# An antibody Fv against the helices of a DUF465 protein

We started with an antibody Fv lying along a helical DUF465 domain-containing protein from Betaproteobacteria. The structures and the effects on binding that we will discuss were all computed, and none was measured.

The target: MTMSDPYHTQLQARIEALASEHRDLERLIGQLVETPVPDTLRLRRLKKRKLLVKDQLTALQRELAPDVRA

The starting design: VH: EVQLQQSGPELVKPGASVKISCKASGYTFTRYRMNWVKQSHGKNLEWIGLITPSKGDTRYNQKFKGKATLTVDKSSRTAYMELLSLTSEDSAVYYCARNPPGLAFATVWGAGTTVTVSS VL: DIQMTQTTSSLSASLGDRVTISCRASQDIFRNLHWYQQKPDGTVNLLIFYAKNLNSGVPSRFSGSGSGTDYSLTISNLEQEDIATYFCQQDFILPPTFGGGTKLEIK

Numbering runs sequentially along each chain, without an antibody scheme. Binder residues carry the prefix VH or VL, and the rest belong to the target.

In CDR-H3, VH Pro100 and VH Pro101 rested on Tyr7, VH Leu103 lay against Tyr7, Gln10, Leu11 and Arg14, and VH Phe105 covered Gln10. The light chain followed the same helix, from VL Ser56 at Pro6, through VL Phe49 and VL Tyr50 around Ala13, to VL Phe30 and VL Arg31 around Asp24. A script chose the substitutions, and each mutant was compared with the best design so far, the incumbent.

## CDR-L3 and the central loops

Predicted binding strength for the VL Phe92Lys mutant was higher than for the starting design. The phenylalanine in CDR-L3 had packed against Arg49. The lysine formed a salt bridge with Glu21, which presumably outweighed both its closeness to the positive Arg49 and the loss of VL Phe30 packing on Asp24. This mutant became the incumbent.

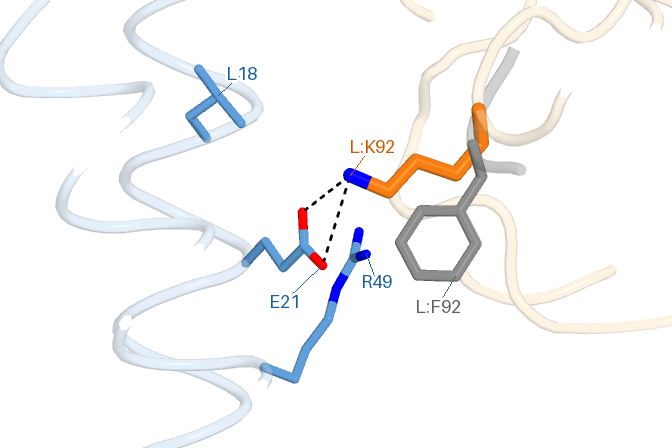
VL Phe92Lys beside Leu18, Glu21 and Arg49, with the old side chain gray, the new one orange and target residues blue. Dashes in these pictures mark polar contacts in a single prediction; the discussion ignores those that don't recur across predictions.

Together, VH Gly102Leu, VH Thr107Ser and VL Tyr50Asn were expected to weaken binding greatly. VH Gly102 had made a backbone hydrogen bond to Arg14, VH Thr107 had grazed Gln10, and VL Tyr50 in CDR-L2 had covered Ala13, Arg14 and Ala17. The mutant found no reliable pose, and we could not assign the blame to any one change.

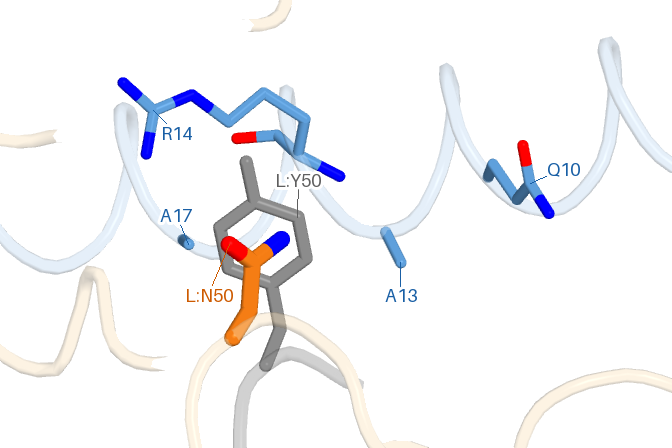
VL Tyr50Asn with Gln10, Ala13, Arg14 and Ala17.

Introduced on its own, VH Pro100Asp gave a lower predicted affinity. The aspartate still packed on Tyr7, and VL Asn55 gained a hydrogen bond to Gln10, but VH Leu103 came off Arg14. Removing a rigid proline may have shifted the loop, though the contacts did not settle the cause.

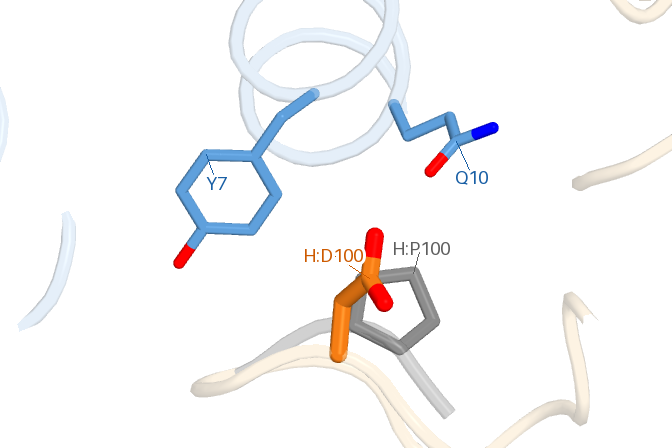
VH Pro100Asp with Tyr7 and Gln10.

The modelled interaction suffered badly with VL Tyr50Trp. No convincing pose remained, although the side chain was still aromatic. The space over Ala13, Arg14 and Ala17 apparently suited the particular shape of tyrosine, and a larger ring system was no substitute.

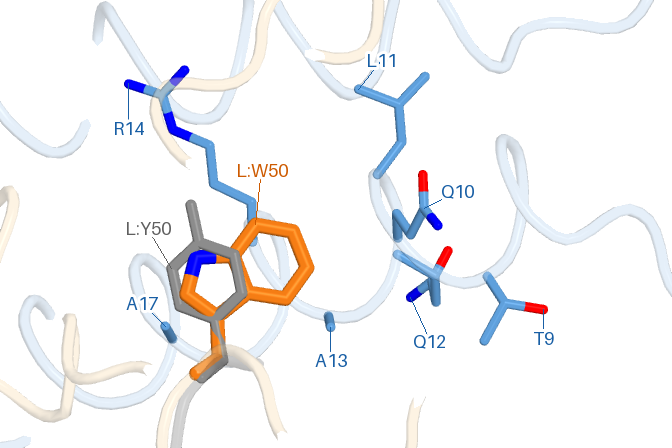
VL Tyr50Trp, overlaid on the incumbent's pose, with Gln10, Ala13, Arg14, Ala17 and their neighbors.

With VH Pro101Ala, the design was predicted to rank below the incumbent as a binder. The backbone hydrogen bond to Tyr7 survived, but the packing on that residue disappeared. Proline rings often stack against aromatics, and a methyl group probably offered too little surface.

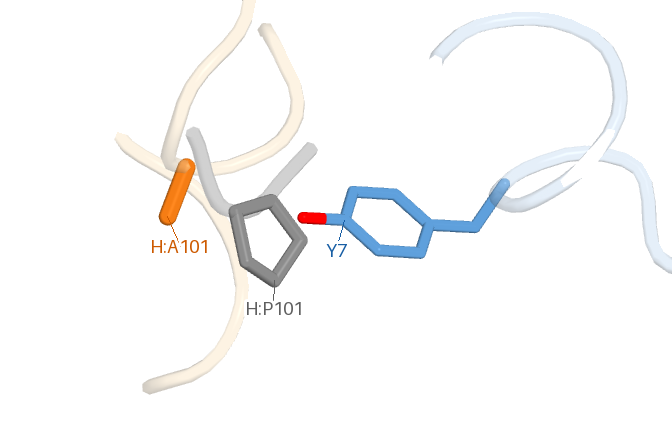
VH Pro101Ala with Tyr7.

## The light-chain face and neighboring CDR-H3

Computed binding strength for the mutant combining VH Phe105Leu, VL Phe30His and VL Tyr50Trp was far lower than for the incumbent. These positions had packed on Gln10, on Glu21 and on the patch around Arg14, respectively, and the mutant could not be placed with confidence. The tryptophan had done as much alone, so we learned little about the other two.

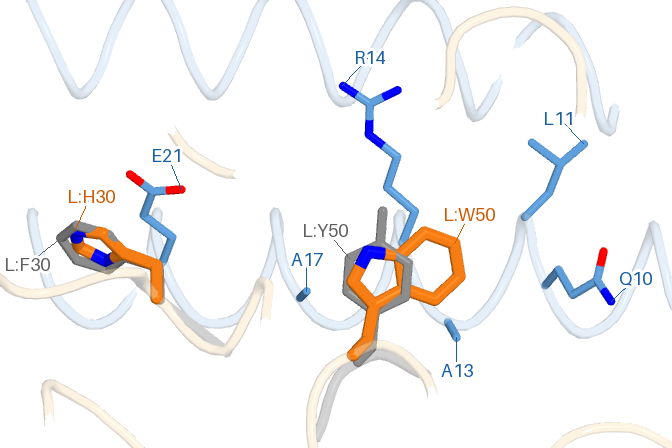
VL Tyr50Trp and VL Phe30His, overlaid on the incumbent's pose, with Ala13, Arg14, Ala17 and Glu21.

VL Phe49Asn was expected to weaken binding sharply. This framework phenylalanine had lain across Thr9, Gln10 and Ala13, and with asparagine there was no dependable pose. A small polar amide presumably could not replace that broad nonpolar surface. Notice that a residue outside the CDRs can matter this much.

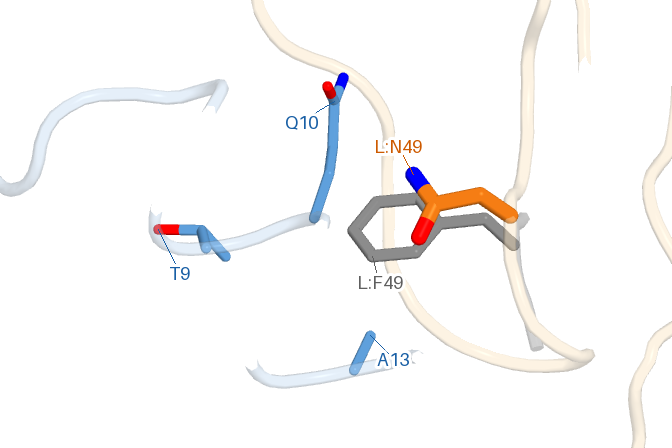
VL Phe49Asn with Thr9, Gln10 and Ala13.

Introduced into CDR-H3, VH Ala104Thr improved the predicted affinity. The alanine had made no consistent contact, whereas the threonine just reached Arg14, and VL Asn55 gained a hydrogen bond to Gln10. The branched side chain may have filled a little space or steadied the loop. It joined VL Lys92 in the new incumbent.

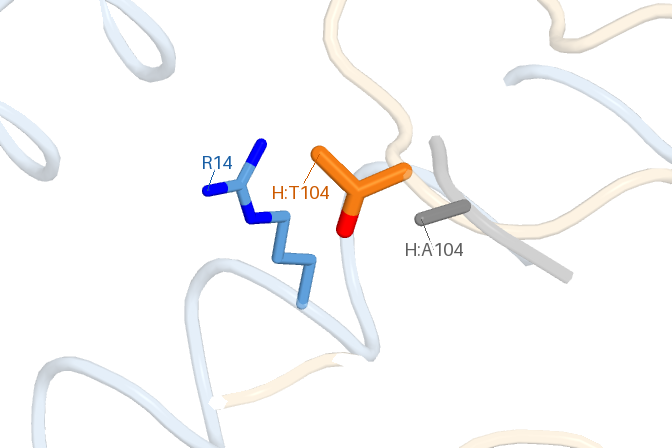
VH Ala104Thr with Arg14.

The computed interaction suffered greatly under VH Pro100Val, VL Arg31Met and VL Ser56Val. VH Val100 still packed on Tyr7, but VL Val56 lost hold of Pro6. VL Arg31 had by now only brushed Ala17 and Ser20, and the methionine brushed Ala17 alone.

Elsewhere, Tyr7 lost its hydrogen bond to the VH Pro101 backbone and its packing with VH Leu103, while Gln10 lost its bond to VL Asn55. The grip on this end of the helix seemed to loosen, though we could not say which substitution was responsible.

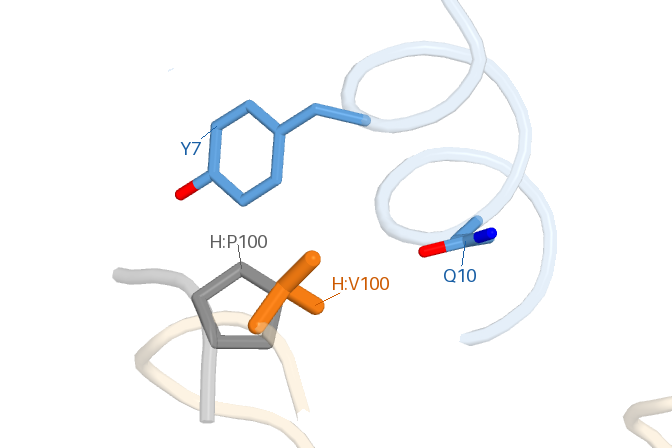
VH Pro100Val with Tyr7 and Gln10.

With VL Tyr50Arg, the design was predicted to rank far below the incumbent, and it yielded no trustworthy pose. A flexible cation had replaced the ring over Ala13, Arg14 and Ala17. Repulsion from Arg14 may have contributed, but neutral tryptophan had also failed, so losing the fit of tyrosine was the more general inference.

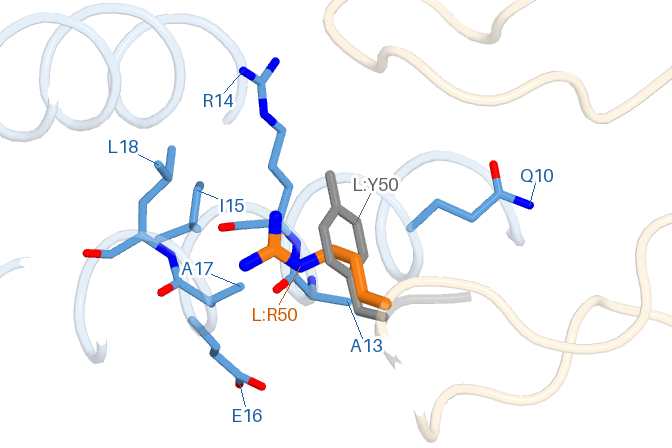
VL Tyr50Arg, overlaid on the incumbent's pose, with Ala13, Arg14, Ala17 and nearby residues.

## The tip of CDR-H3

Modelled binding strength for the mutant carrying VH Leu103Asp, VH Phe105Leu and VL Tyr50Gly was far lower than for the incumbent. Here the Fv took a different pose. VH Asp103 left the patch around Leu11 for salt bridges with Arg23 and Arg27, VH Leu105 packed on Arg27, and VL Gly50 skimmed Asp24 and Arg27. The new charge pairs apparently did not make up for the abandoned packing.

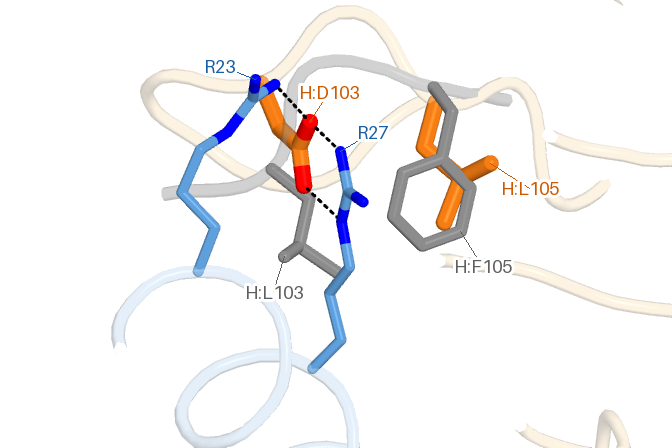
VH Leu103Asp and VH Phe105Leu with Arg23 and Arg27, the earlier binder overlaid on the mutant's pose.

VH Leu103Tyr was expected to weaken binding severely. The leucine had nestled among Tyr7, Gln10, Leu11 and Arg14, and the tyrosine left the Fv without a credible pose. That space probably called for a compact aliphatic side chain.

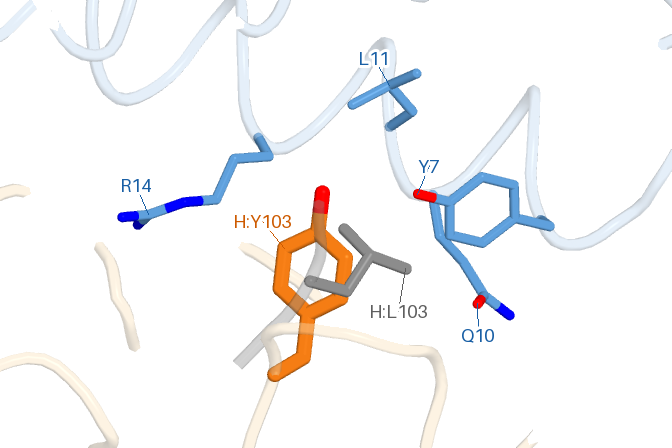
VH Leu103Tyr with Tyr7, Gln10, Leu11 and Arg14.

Introduced together, VH Pro100Asp, VH Gly102Phe and VL Asp91Gly gave a greatly improved predicted affinity. VH Phe102 kept the glycine's backbone bond to Arg14 and added packing on Leu11, Ala59, Leu60 and Glu63, reaching a second helical stretch. VH Asp100 now hydrogen-bonded to Tyr7 as well as packing on it. VL position 91 made no steady contact before or after.

The surroundings shifted too. VH Arg31 gained a hydrogen bond to Tyr7 and VH Thr104 packed on Arg14, while VH Pro101 let go of Tyr7, VH Leu103 left Arg14, and VL Asp28 came near the like-charged Asp24.

It is tempting to credit the phenylalanine for covering a largely nonpolar patch, but no mutant isolated it. Remember also that the aspartate had lowered predicted binding when tried alone in an earlier incumbent. All three substitutions were carried forward.

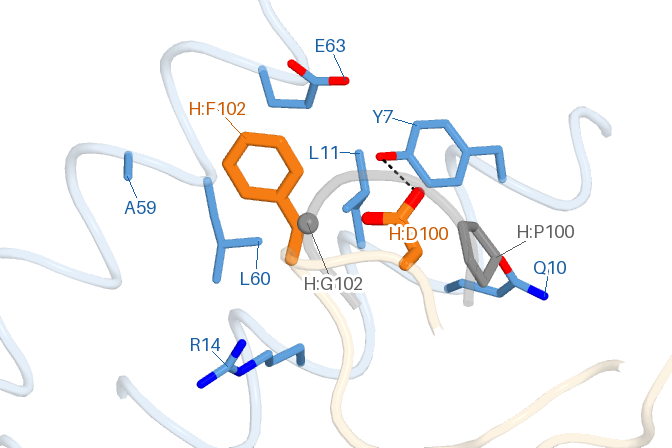
VH Gly102Phe and VH Pro100Asp with Tyr7, Leu11, Arg14, Ala59, Leu60 and Glu63.

## CDR-L2 and the core beside it

The predicted interaction was essentially unaffected by VL Ser56Thr. Both side chains only grazed Pro6, so the extra methyl probably had little to do at this edge. We kept the serine.

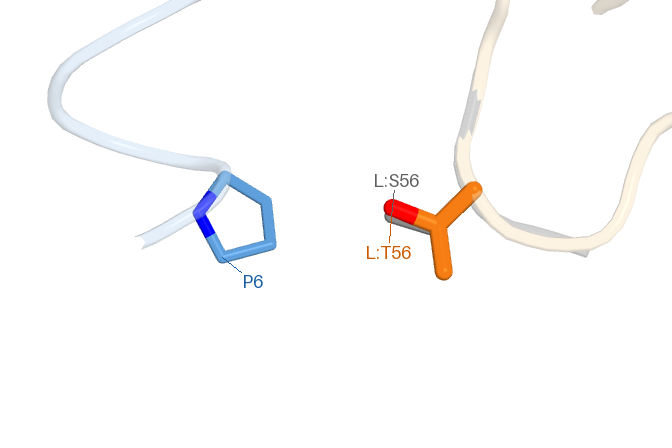
VL Ser56Thr with Pro6.

With VH Phe102Gly, VH Phe105Arg and VL Asn53Gln, the design was expected to rank far below the incumbent. The mutant gave up the ring on Leu11, Ala59, Leu60 and Glu63, put a charge where a ring had covered Gln10, and lengthened a light contact with Thr9 and Ala13. No reliable pose emerged. Earlier incumbents had held their pose with VH Gly102, so that reversal need not have been the whole explanation.

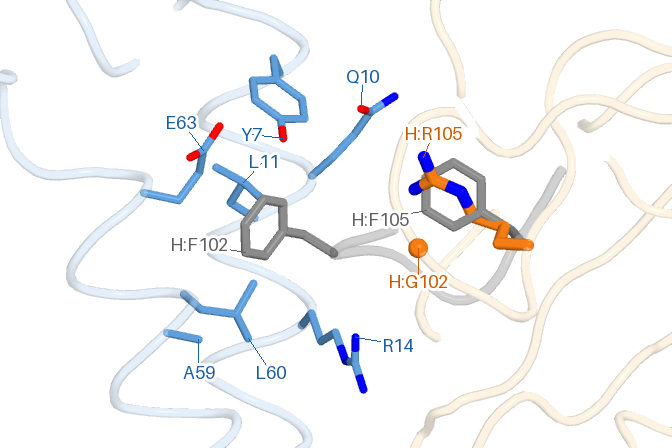
VH Phe102Gly and VH Phe105Arg, overlaid on the incumbent's pose, with Gln10, Leu11, Ala59, Leu60 and Glu63.

Computed binding strength for VH Leu103Asp, this time alone, was far lower than for the incumbent. The leucine had packed on Tyr7, Gln10 and Leu11, and the aspartate produced no convincing pose. Burying a charge there is probably costly. Taken with the tyrosine result, this suggested that the site needed both the shape and the hydrophobicity of leucine.

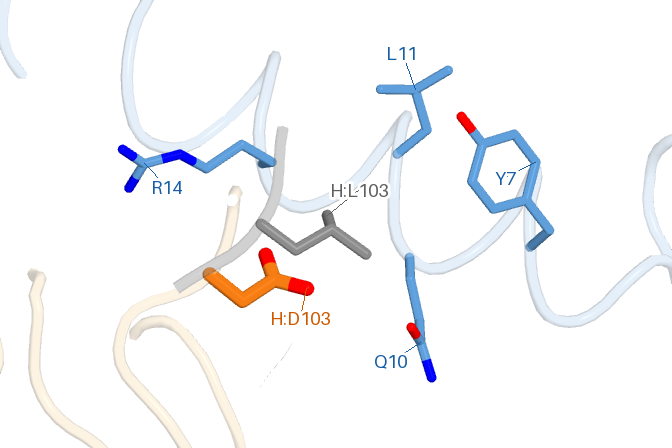
VH Leu103Asp with Tyr7, Gln10, Leu11 and Arg14.

VL Asn55Gln was expected to leave binding about as it was. The asparagine by now made only slight contact with Gln10, and the longer glutamine hydrogen-bonded to it. The bond brought no clear gain, perhaps because water serves such polar groups equally well. The incumbent stayed.

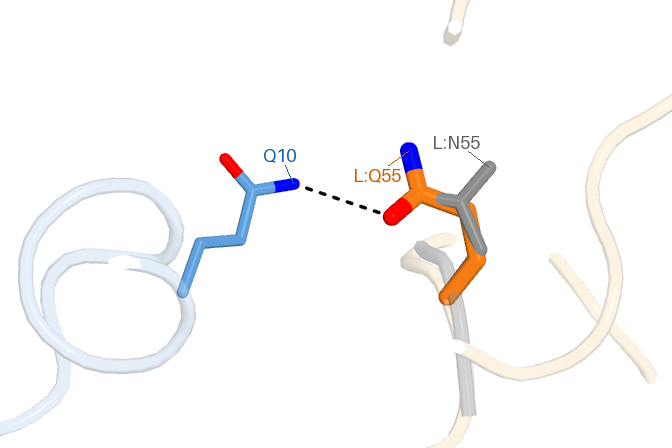
VL Asn55Gln with Gln10.

## The whole interface

The best design overall carried VH Pro100Asp, VH Gly102Phe, VH Ala104Thr, VL Asp91Gly and VL Phe92Lys. It was predicted to bind far better than the starting design, with a confidently modelled interface.

Its sequence: VH: EVQLQQSGPELVKPGASVKISCKASGYTFTRYRMNWVKQSHGKNLEWIGLITPSKGDTRYNQKFKGKATLTVDKSSRTAYMELLSLTSEDSAVYYCARNDPFLTFATVWGAGTTVTVSS VL: DIQMTQTTSSLSASLGDRVTISCRASQDIFRNLHWYQQKPDGTVNLLIFYAKNLNSGVPSRFSGSGSGTDYSLTISNLEQEDIATYFCQQGKILPPTFGGGTKLEIK

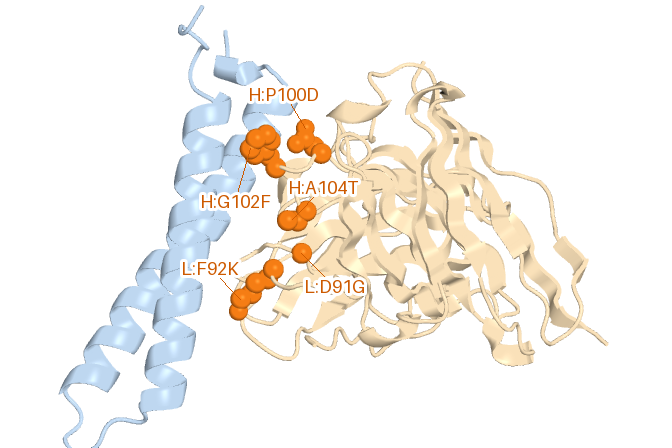
The final complex, with the target pale blue, the binder pale orange and side chains that differ from the start as orange spheres.

So what does this target want? The predictions favored close, mostly nonpolar packing along the helix from Tyr7 to Arg14. Single substitutions made the strongest case for leucine at VH 103, phenylalanine at VL 49 and tyrosine at VL 50. The best design also placed phenylalanines at VH 102, spanning Leu11 and Leu60, at VH 105 on Gln10, and at VL 30 around Glu21, though none of these was tested alone.

Around that core, the predictions favored threonine at VH 104 against Arg14 and lysine at VL 92, whose early salt bridge gave way to a backbone hydrogen bond with Arg49. VH Asp100 and VH Arg31 supplied hydrogen bonds to Tyr7, and the arginine also paired with Glu63. The aspartate was favored only alongside its companion substitutions, and conservative changes at VL 55 and VL 56 made little difference.

The changes to avoid, by these predictions, were charge or extra bulk at VH 103 and VL 50, a small polar residue at VL 49, and trimming VH Pro101 while it packed on Tyr7.